# Interface changes in a minibinder against a bacterial DUF4180 domain-containing protein

Target, the DUF4180 domain-containing protein: MSENEQPQRITESGGLRVLHVDPAGPPIVSSEDTSDLIGNAWVDNADVIALPVSRLDAEFFRLASGQAGAILQKVANYQLKLAVIGDIGAQLAASGALRDFVWESNRGEHIWFFDETSELGQKLEQRKAVLDAALAAQAARTAGAAG

Starting minibinder, 63 residues: NNGYTIEEMLRLFSDAPLSIVFKFLEEGLAEGKESEEEVIRQLEQVIRTMFDLLVLPEIRAAQ

Predicted starting complex, target first:
Amino acid sequence: MSENEQPQRITESGGLRVLHVDPAGPPIVSSEDTSDLIGNAWVDNADVIALPVSRLDAEFFRLASGQAGAILQKVANYQLKLAVIGDIGAQLAASGALRDFVWESNRGEHIWFFDETSELGQKLEQRKAVLDAALAAQAARTAGAAG
Amino acid sequence: NNGYTIEEMLRLFSDAPLSIVFKFLEEGLAEGKESEEEVIRQLEQVIRTMFDLLVLPEIRAAQ
């Protein structure tokens, strides 16, 4: 792993590498745009893509457009996690279905929605702590059963 | 394309994905911005999106 200074583009939280996509740039809309995003994540050996809301257009948040599904299906096919970072209050106010989808997504392991990058970091650290505790509990049960 | 039919996906839904699909349908019909036929046509895409993101990963993790 290179020691070169890697400002804000790559960070590590909870044992996972996070690629922080530049908030400046055109919307990620097409299949080609998504492929480019995945390629950048692969080159940087990322586990999670932190994608600012500024890089998405309104169709992403309209569930029936199919845009979110298309992007997320490709990202998940490469075993990457996606975190959408930014204020989506207006979108949530407009659609109860989107509110429920975001709520359920944040309880899972594949896509998350957070206002700020710090919330993603906290999620990943909490996730690691839960996993570590579960593994420790399982190891204790196995050792006790064998003893 | 995940290899599942719409019927298979609906059978595998837990309450949460199914509730989201129902809420989408209800909102589309109540708002009247699009015809009933168009809302129903869009429903397949919403079902597939919910399945791919909320259901399928859990199925694959269990294997």

The site is mostly helical. Binder helix 2 meets the target around S95, A97, D100 and E104, while helix 3 runs past target A64, G66 and the hydrophobic L63, L72 and F101.

Binding has not been measured, and all structures and outcomes here are computed predictions. Each design is compared with the template, the best design so far, which is initially the starting sequence.

## 1. Q45F

Binder Q45, in helix 3, rests against target G66. Replacing it with phenylalanine is predicted to be severely damaging. The binder has no reliable placement, possibly because a rigid ring fits poorly so close to the target backbone.

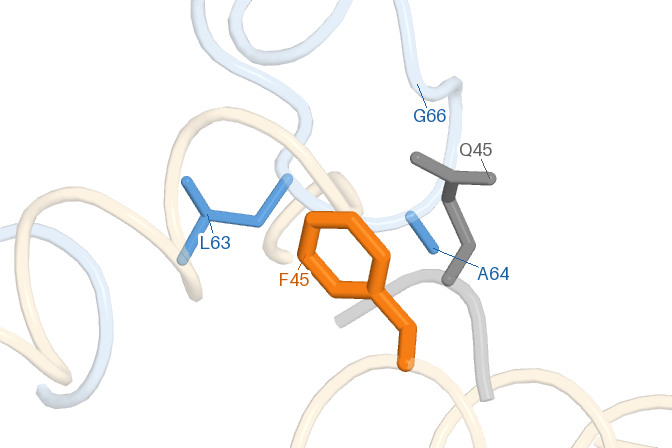
Q45F, with the old side chain in gray, the new one in orange, and target L63, A64 and G66 in blue. The close-ups each come from a single predicted structure, whose polar contacts are dashed; only those that persist from model to model count as bonds in the text.

## 2. V46W and P57H

In helix 3, V46 touches target A64 and P57 touches target H110. Together the changes are predicted to be highly damaging. No dependable complex emerges. Tryptophan may be too large here, but its effect cannot be separated from that of the histidine.

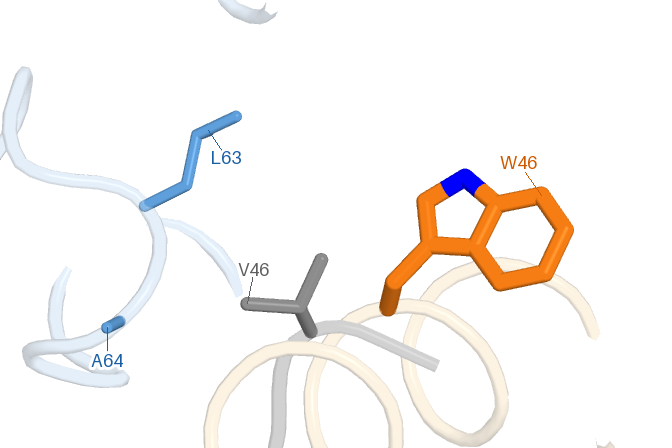
V46W beside target L63 and A64.

## 3. L53M and L54G

Two helix 3 leucines change: L53, which contacts target L72 and F101, and L54, which contacts target E104. The predicted effect is damaging, and the binding mode becomes uncertain. Glycine removes a side chain and tends to weaken helices, which may contribute.

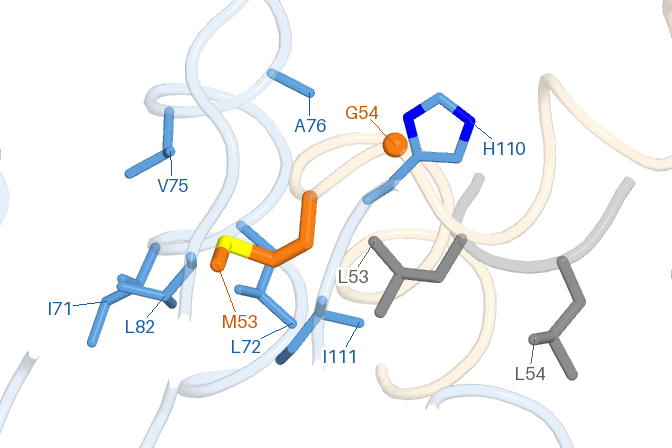
L53M and L54G near target L72, A76, H110 and I111.

## 4. I20V and T49H

I20, in helix 2, lies against target D100 and F101, while T49, in helix 3, grazes target L63 and G69. This pair is predicted to be strongly damaging. The new contacts cannot be assigned with confidence. Valine may cover the target ring less well, or histidine may crowd the interface.

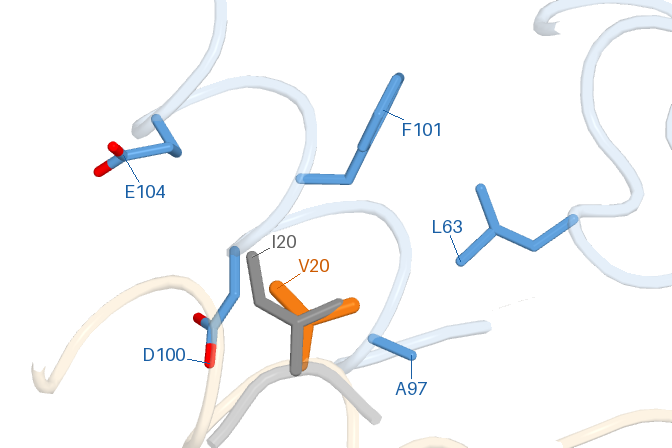
I20V with target A97, D100, F101 and E104.

## 5. F24M and T49G

Helix 2 residue F24 sits against target A64, and T49 lightly contacts target L63 and G69. Changing both is predicted to be damaging. The binder's position is unresolved, and either the lost aromatic surface or a more flexible helix 3 could be responsible.

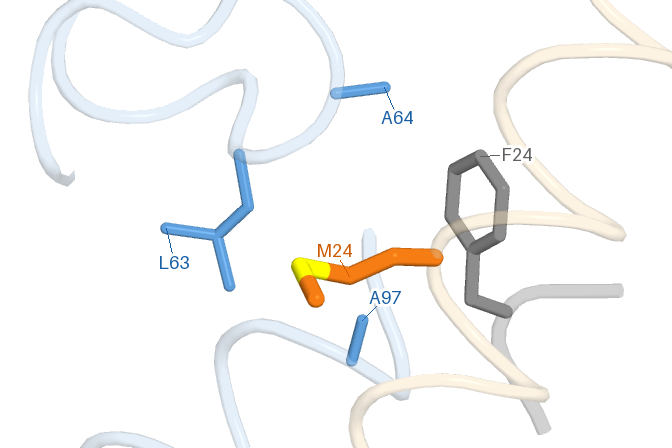
F24M near target L63, A64 and A97.

## 6. A16N and P57S

A16, in helix 2, touches target E104, and P57 meets target H110. The combination is predicted to be severely damaging. With no trustworthy complex to inspect, the cause is unclear, although both changes put polar groups where nonpolar side chains made contact.

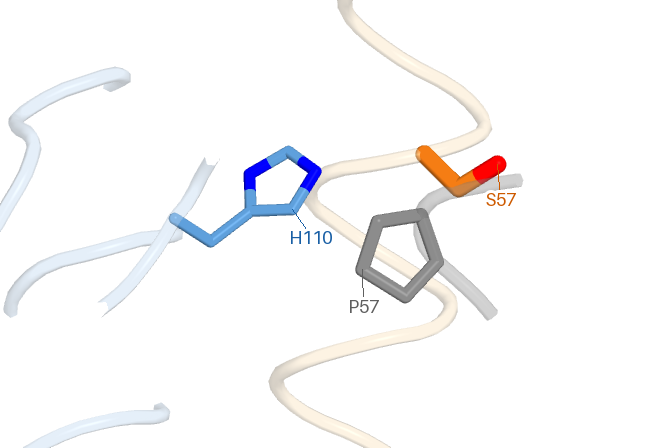
P57S beside target H110.

## 7. M50W

M50 reaches from helix 3 to target L63 and F101. Tryptophan here is predicted to be damaging. The binder no longer docks convincingly, suggesting that this hydrophobic spot accepts a flexible chain more readily than a broad, rigid ring.

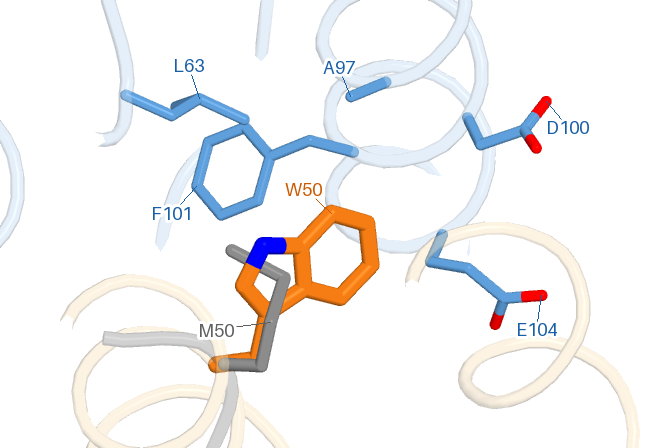
M50W among target L63, A97, F101 and E104.

## 8. Q42N

Q42, in helix 3, contacts target A64. Shortening it to asparagine is predicted to be strongly advantageous. N42 forms hydrogen bonds to the backbone of target A64 and S65 and lies against G66. The shorter side chain probably holds its amide at a suitable distance, with less flexibility to lose.

Elsewhere, binder K33 gains contact with target R62, binder Q45 reaches target G69, and binder E34 approaches the like-charged target E59. Binder L53 and P57 lose contact with target L72 and H110, respectively. This design becomes the template.

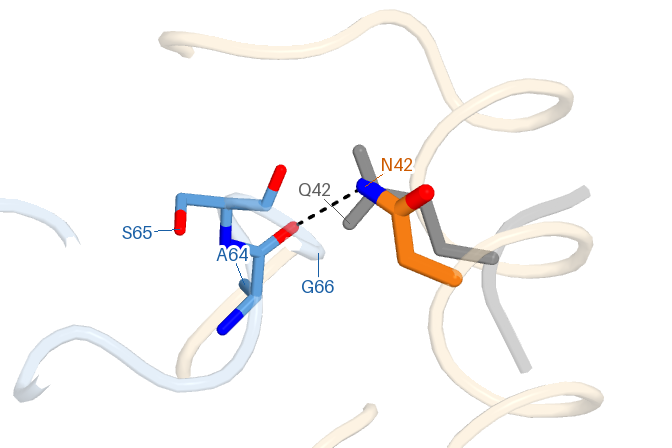
Q42N with target A64, S65 and G66.

## 9. A16R

In the new template, A16 only brushes target E104. The change to arginine is predicted to be damaging. R16 forms a salt bridge with that glutamate but also comes near the positive target R107. Repulsion, or the cost of ordering a long side chain, may outweigh the new pairing.

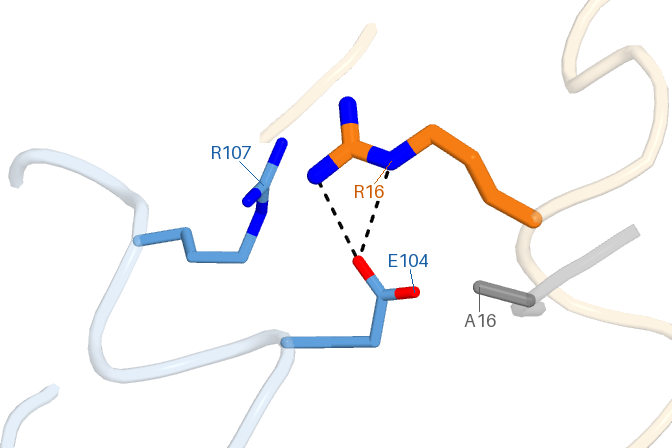
A16R with target E104 and R107.

## 10. K33Y and E34M

Both residues lie in the loop between binder helices 2 and 3. K33 touches target R62 despite their like charges, and E34 makes a salt bridge with that arginine while lying near target E59. Replacing the two is predicted to be highly damaging. No reliable arrangement remains, and losing the salt bridge may cost more than relieving the repulsions returns.

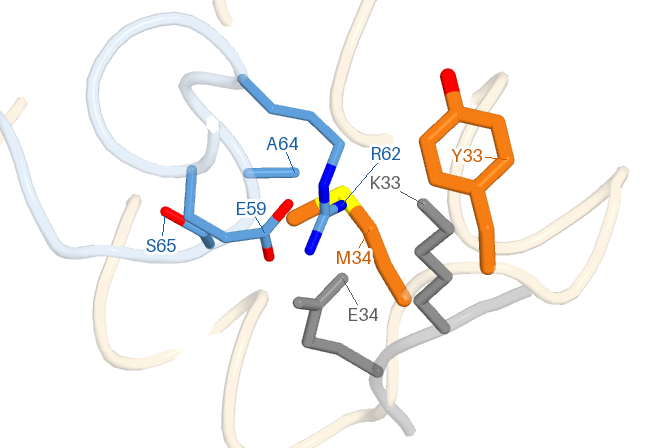
K33Y and E34M near target E59, R62, A64 and S65.

## 11. S19K and F22R

In helix 2, S19 hydrogen-bonds to target D100, whereas F22 has no consistent contact with the target. The pair is predicted to be advantageous. K19 just reaches target D100 and R22 makes no lasting contact, so the contacts do not explain the gain. Added positive charge might suit this acidic part of the target. Both changes join Q42N in the template.

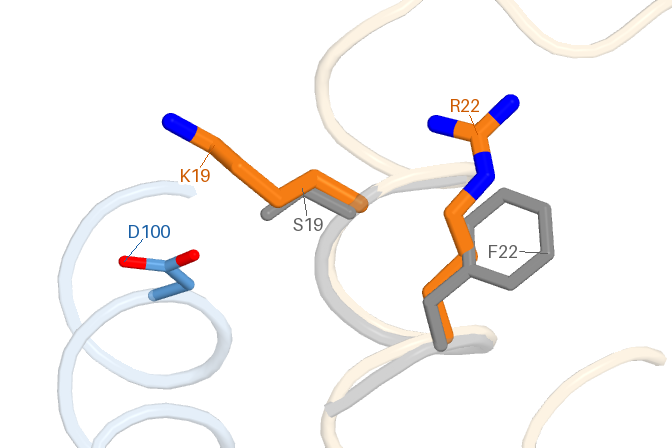
S19K and F22R with target D100.

## 12. R48E

R48, in helix 3, has only marginal contact with target Q73. Reversing its charge is predicted to be tolerated, with essentially no effect. E48 touches the same glutamine just as lightly, consistent with a peripheral position. The template keeps R48.

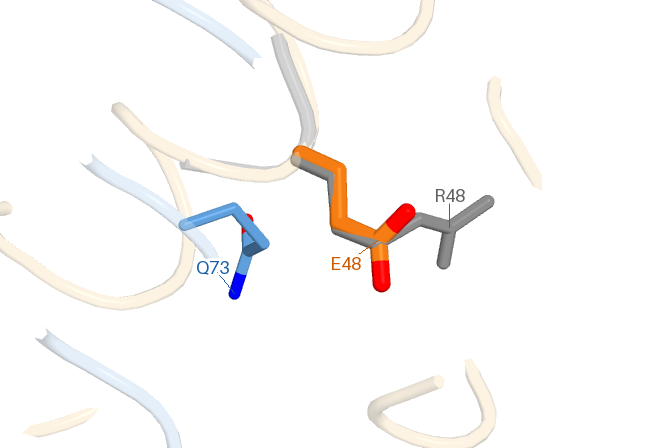
R48E beside target Q73.

## 13. G28Y

G28, in helix 2, skims target A64. A tyrosine in its place is predicted to be severely damaging. Y28 finds no stable partner and the binder shifts. Some contacts form elsewhere, but binder F24, E27 and E31 lose their packing with target L63, A97 and R62, respectively. The original arrangement probably lacks room for the ring.

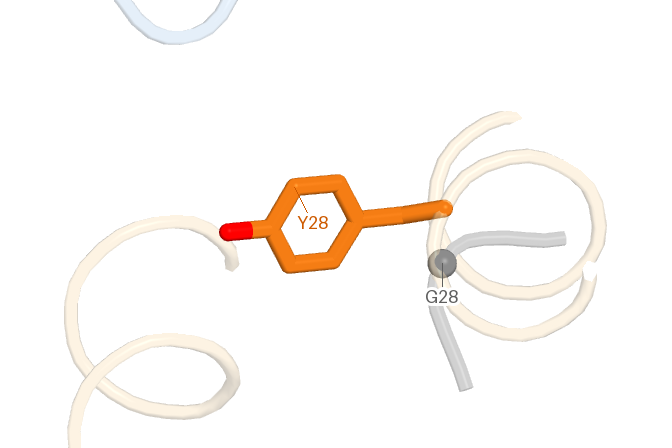
G28Y on the binder, with no target residue near enough to be shown.

## 14. I20P and K33I

I20 now contacts target D100, F101 and E104, and loop residue K33 lies along target R62. These changes are predicted to be strongly damaging. The complex is poorly defined. Proline may distort helix 2, though a contribution from K33I cannot be excluded.

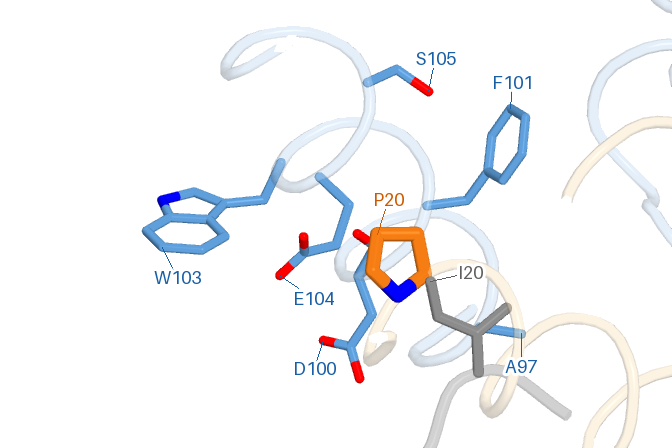
I20P near target D100, F101, W103 and E104.

## 15. I20L and E34Q

This design alters I20, set against target D100, F101 and E104, and E34, the salt-bridge partner of target R62. The predicted result is damaging. L20 keeps target D100 and F101 but loses E104, while Q34 hydrogen-bonds to target R62 and the A64 backbone. Neutral hydrogen bonds may not replace the charge pair, or leucine's branching may fit less well.

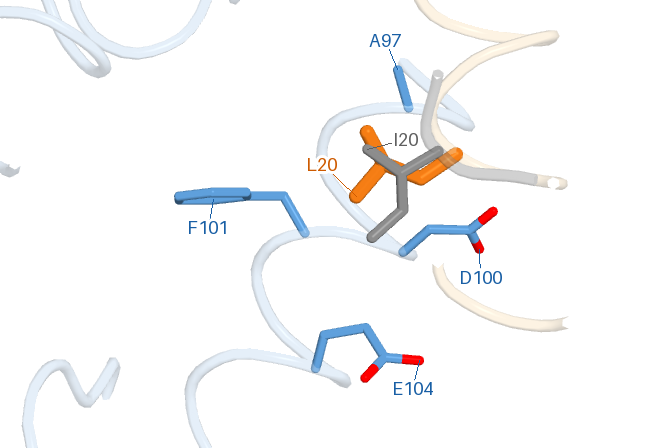
I20L with target A97, D100, F101 and E104.

## 16. A16T and E34L

A16 rests on target E104, and E34 pairs with target R62. Exchanging both is predicted to be highly damaging. T16 retains its contact, but L34 has no persistent partner, and binder K33 also loses its packing with target R62. A released loop is a plausible cause, although the threonine may share responsibility.

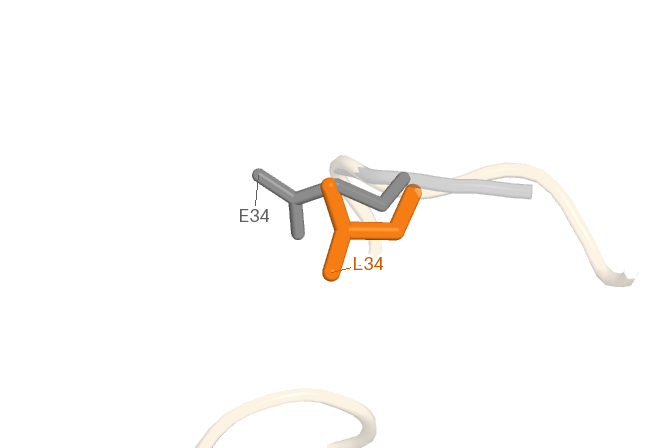
E34L on the binder, with no target residue within drawing range.

## 17. V46F and T49V

In helix 3, V46 now grazes target G69, while T49 contacts target L72 and hydrogen-bonds to Q73. The two changes are predicted to be advantageous. F46 reaches target L63 and F101, and V49 fits against target G69, L72 and Q73. Better nonpolar coverage appears to outweigh the hydrogen bonds to target Q73 lost by binder positions 45 and 49, though neither change can be credited alone. Both enter the template.

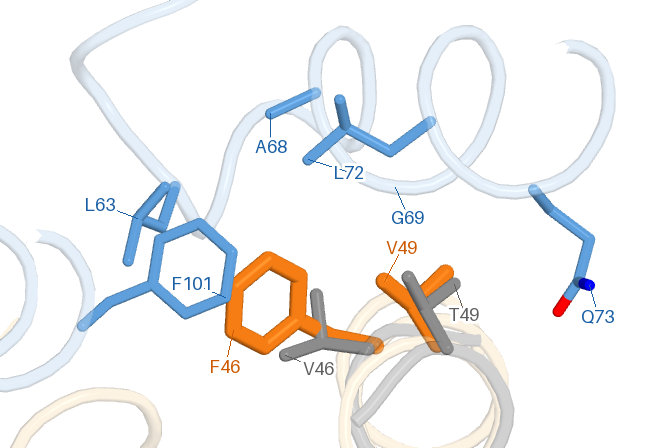
V46F and T49V among target L63, G69, L72, Q73 and F101.

## What the predictions favor

Design 17 is the best overall, carrying S19K, F22R, Q42N, V46F and T49V. Together these are predicted to be strongly advantageous over the start, and the interface is modelled with confidence.

Final sequence: NNGYTIEEMLRLFSDAPLKIVRKFLEEGLAEGKESEEEVIRNLEQFIRVMFDLLVLPEIRAAQ

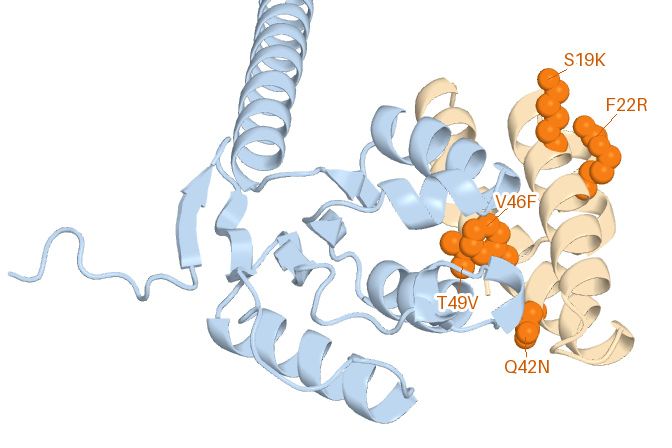
The final complex, with the target in pale blue, the binder in pale orange, and side chains that differ from the start as orange spheres.

The predictions favor a hydrophobic center with well-placed polar groups around it. Binder I20, F24, F46 and M50 cover the patch formed by target L63 and F101, and binder V49 and L53 extend the nonpolar surface toward target L72, A76 and I111. The clearest single preference is a short amide at binder position 42, bonding to the backbone of target A64 and S65.

Around this center, binder K23 pairs with target D100, binder E27 hydrogen-bonds to target S95 and the G96 and A97 backbone, and binder D52 bonds to target Q73, although none of these is varied. Acidic binder residues E31 and E34 pair with target R62, and every design replacing E34 fares worse, always alongside a second change. Basic residues at binder positions 19 and 22 are favored as a pair, while position 48 accepts either charge.

In the binder, the predictions argue against phenylalanine at 45, tyrosine at 28, tryptophan at 50 and arginine at 16. Paired changes also suggest keeping isoleucine at 20 and avoiding new glycines or prolines in the interface helices.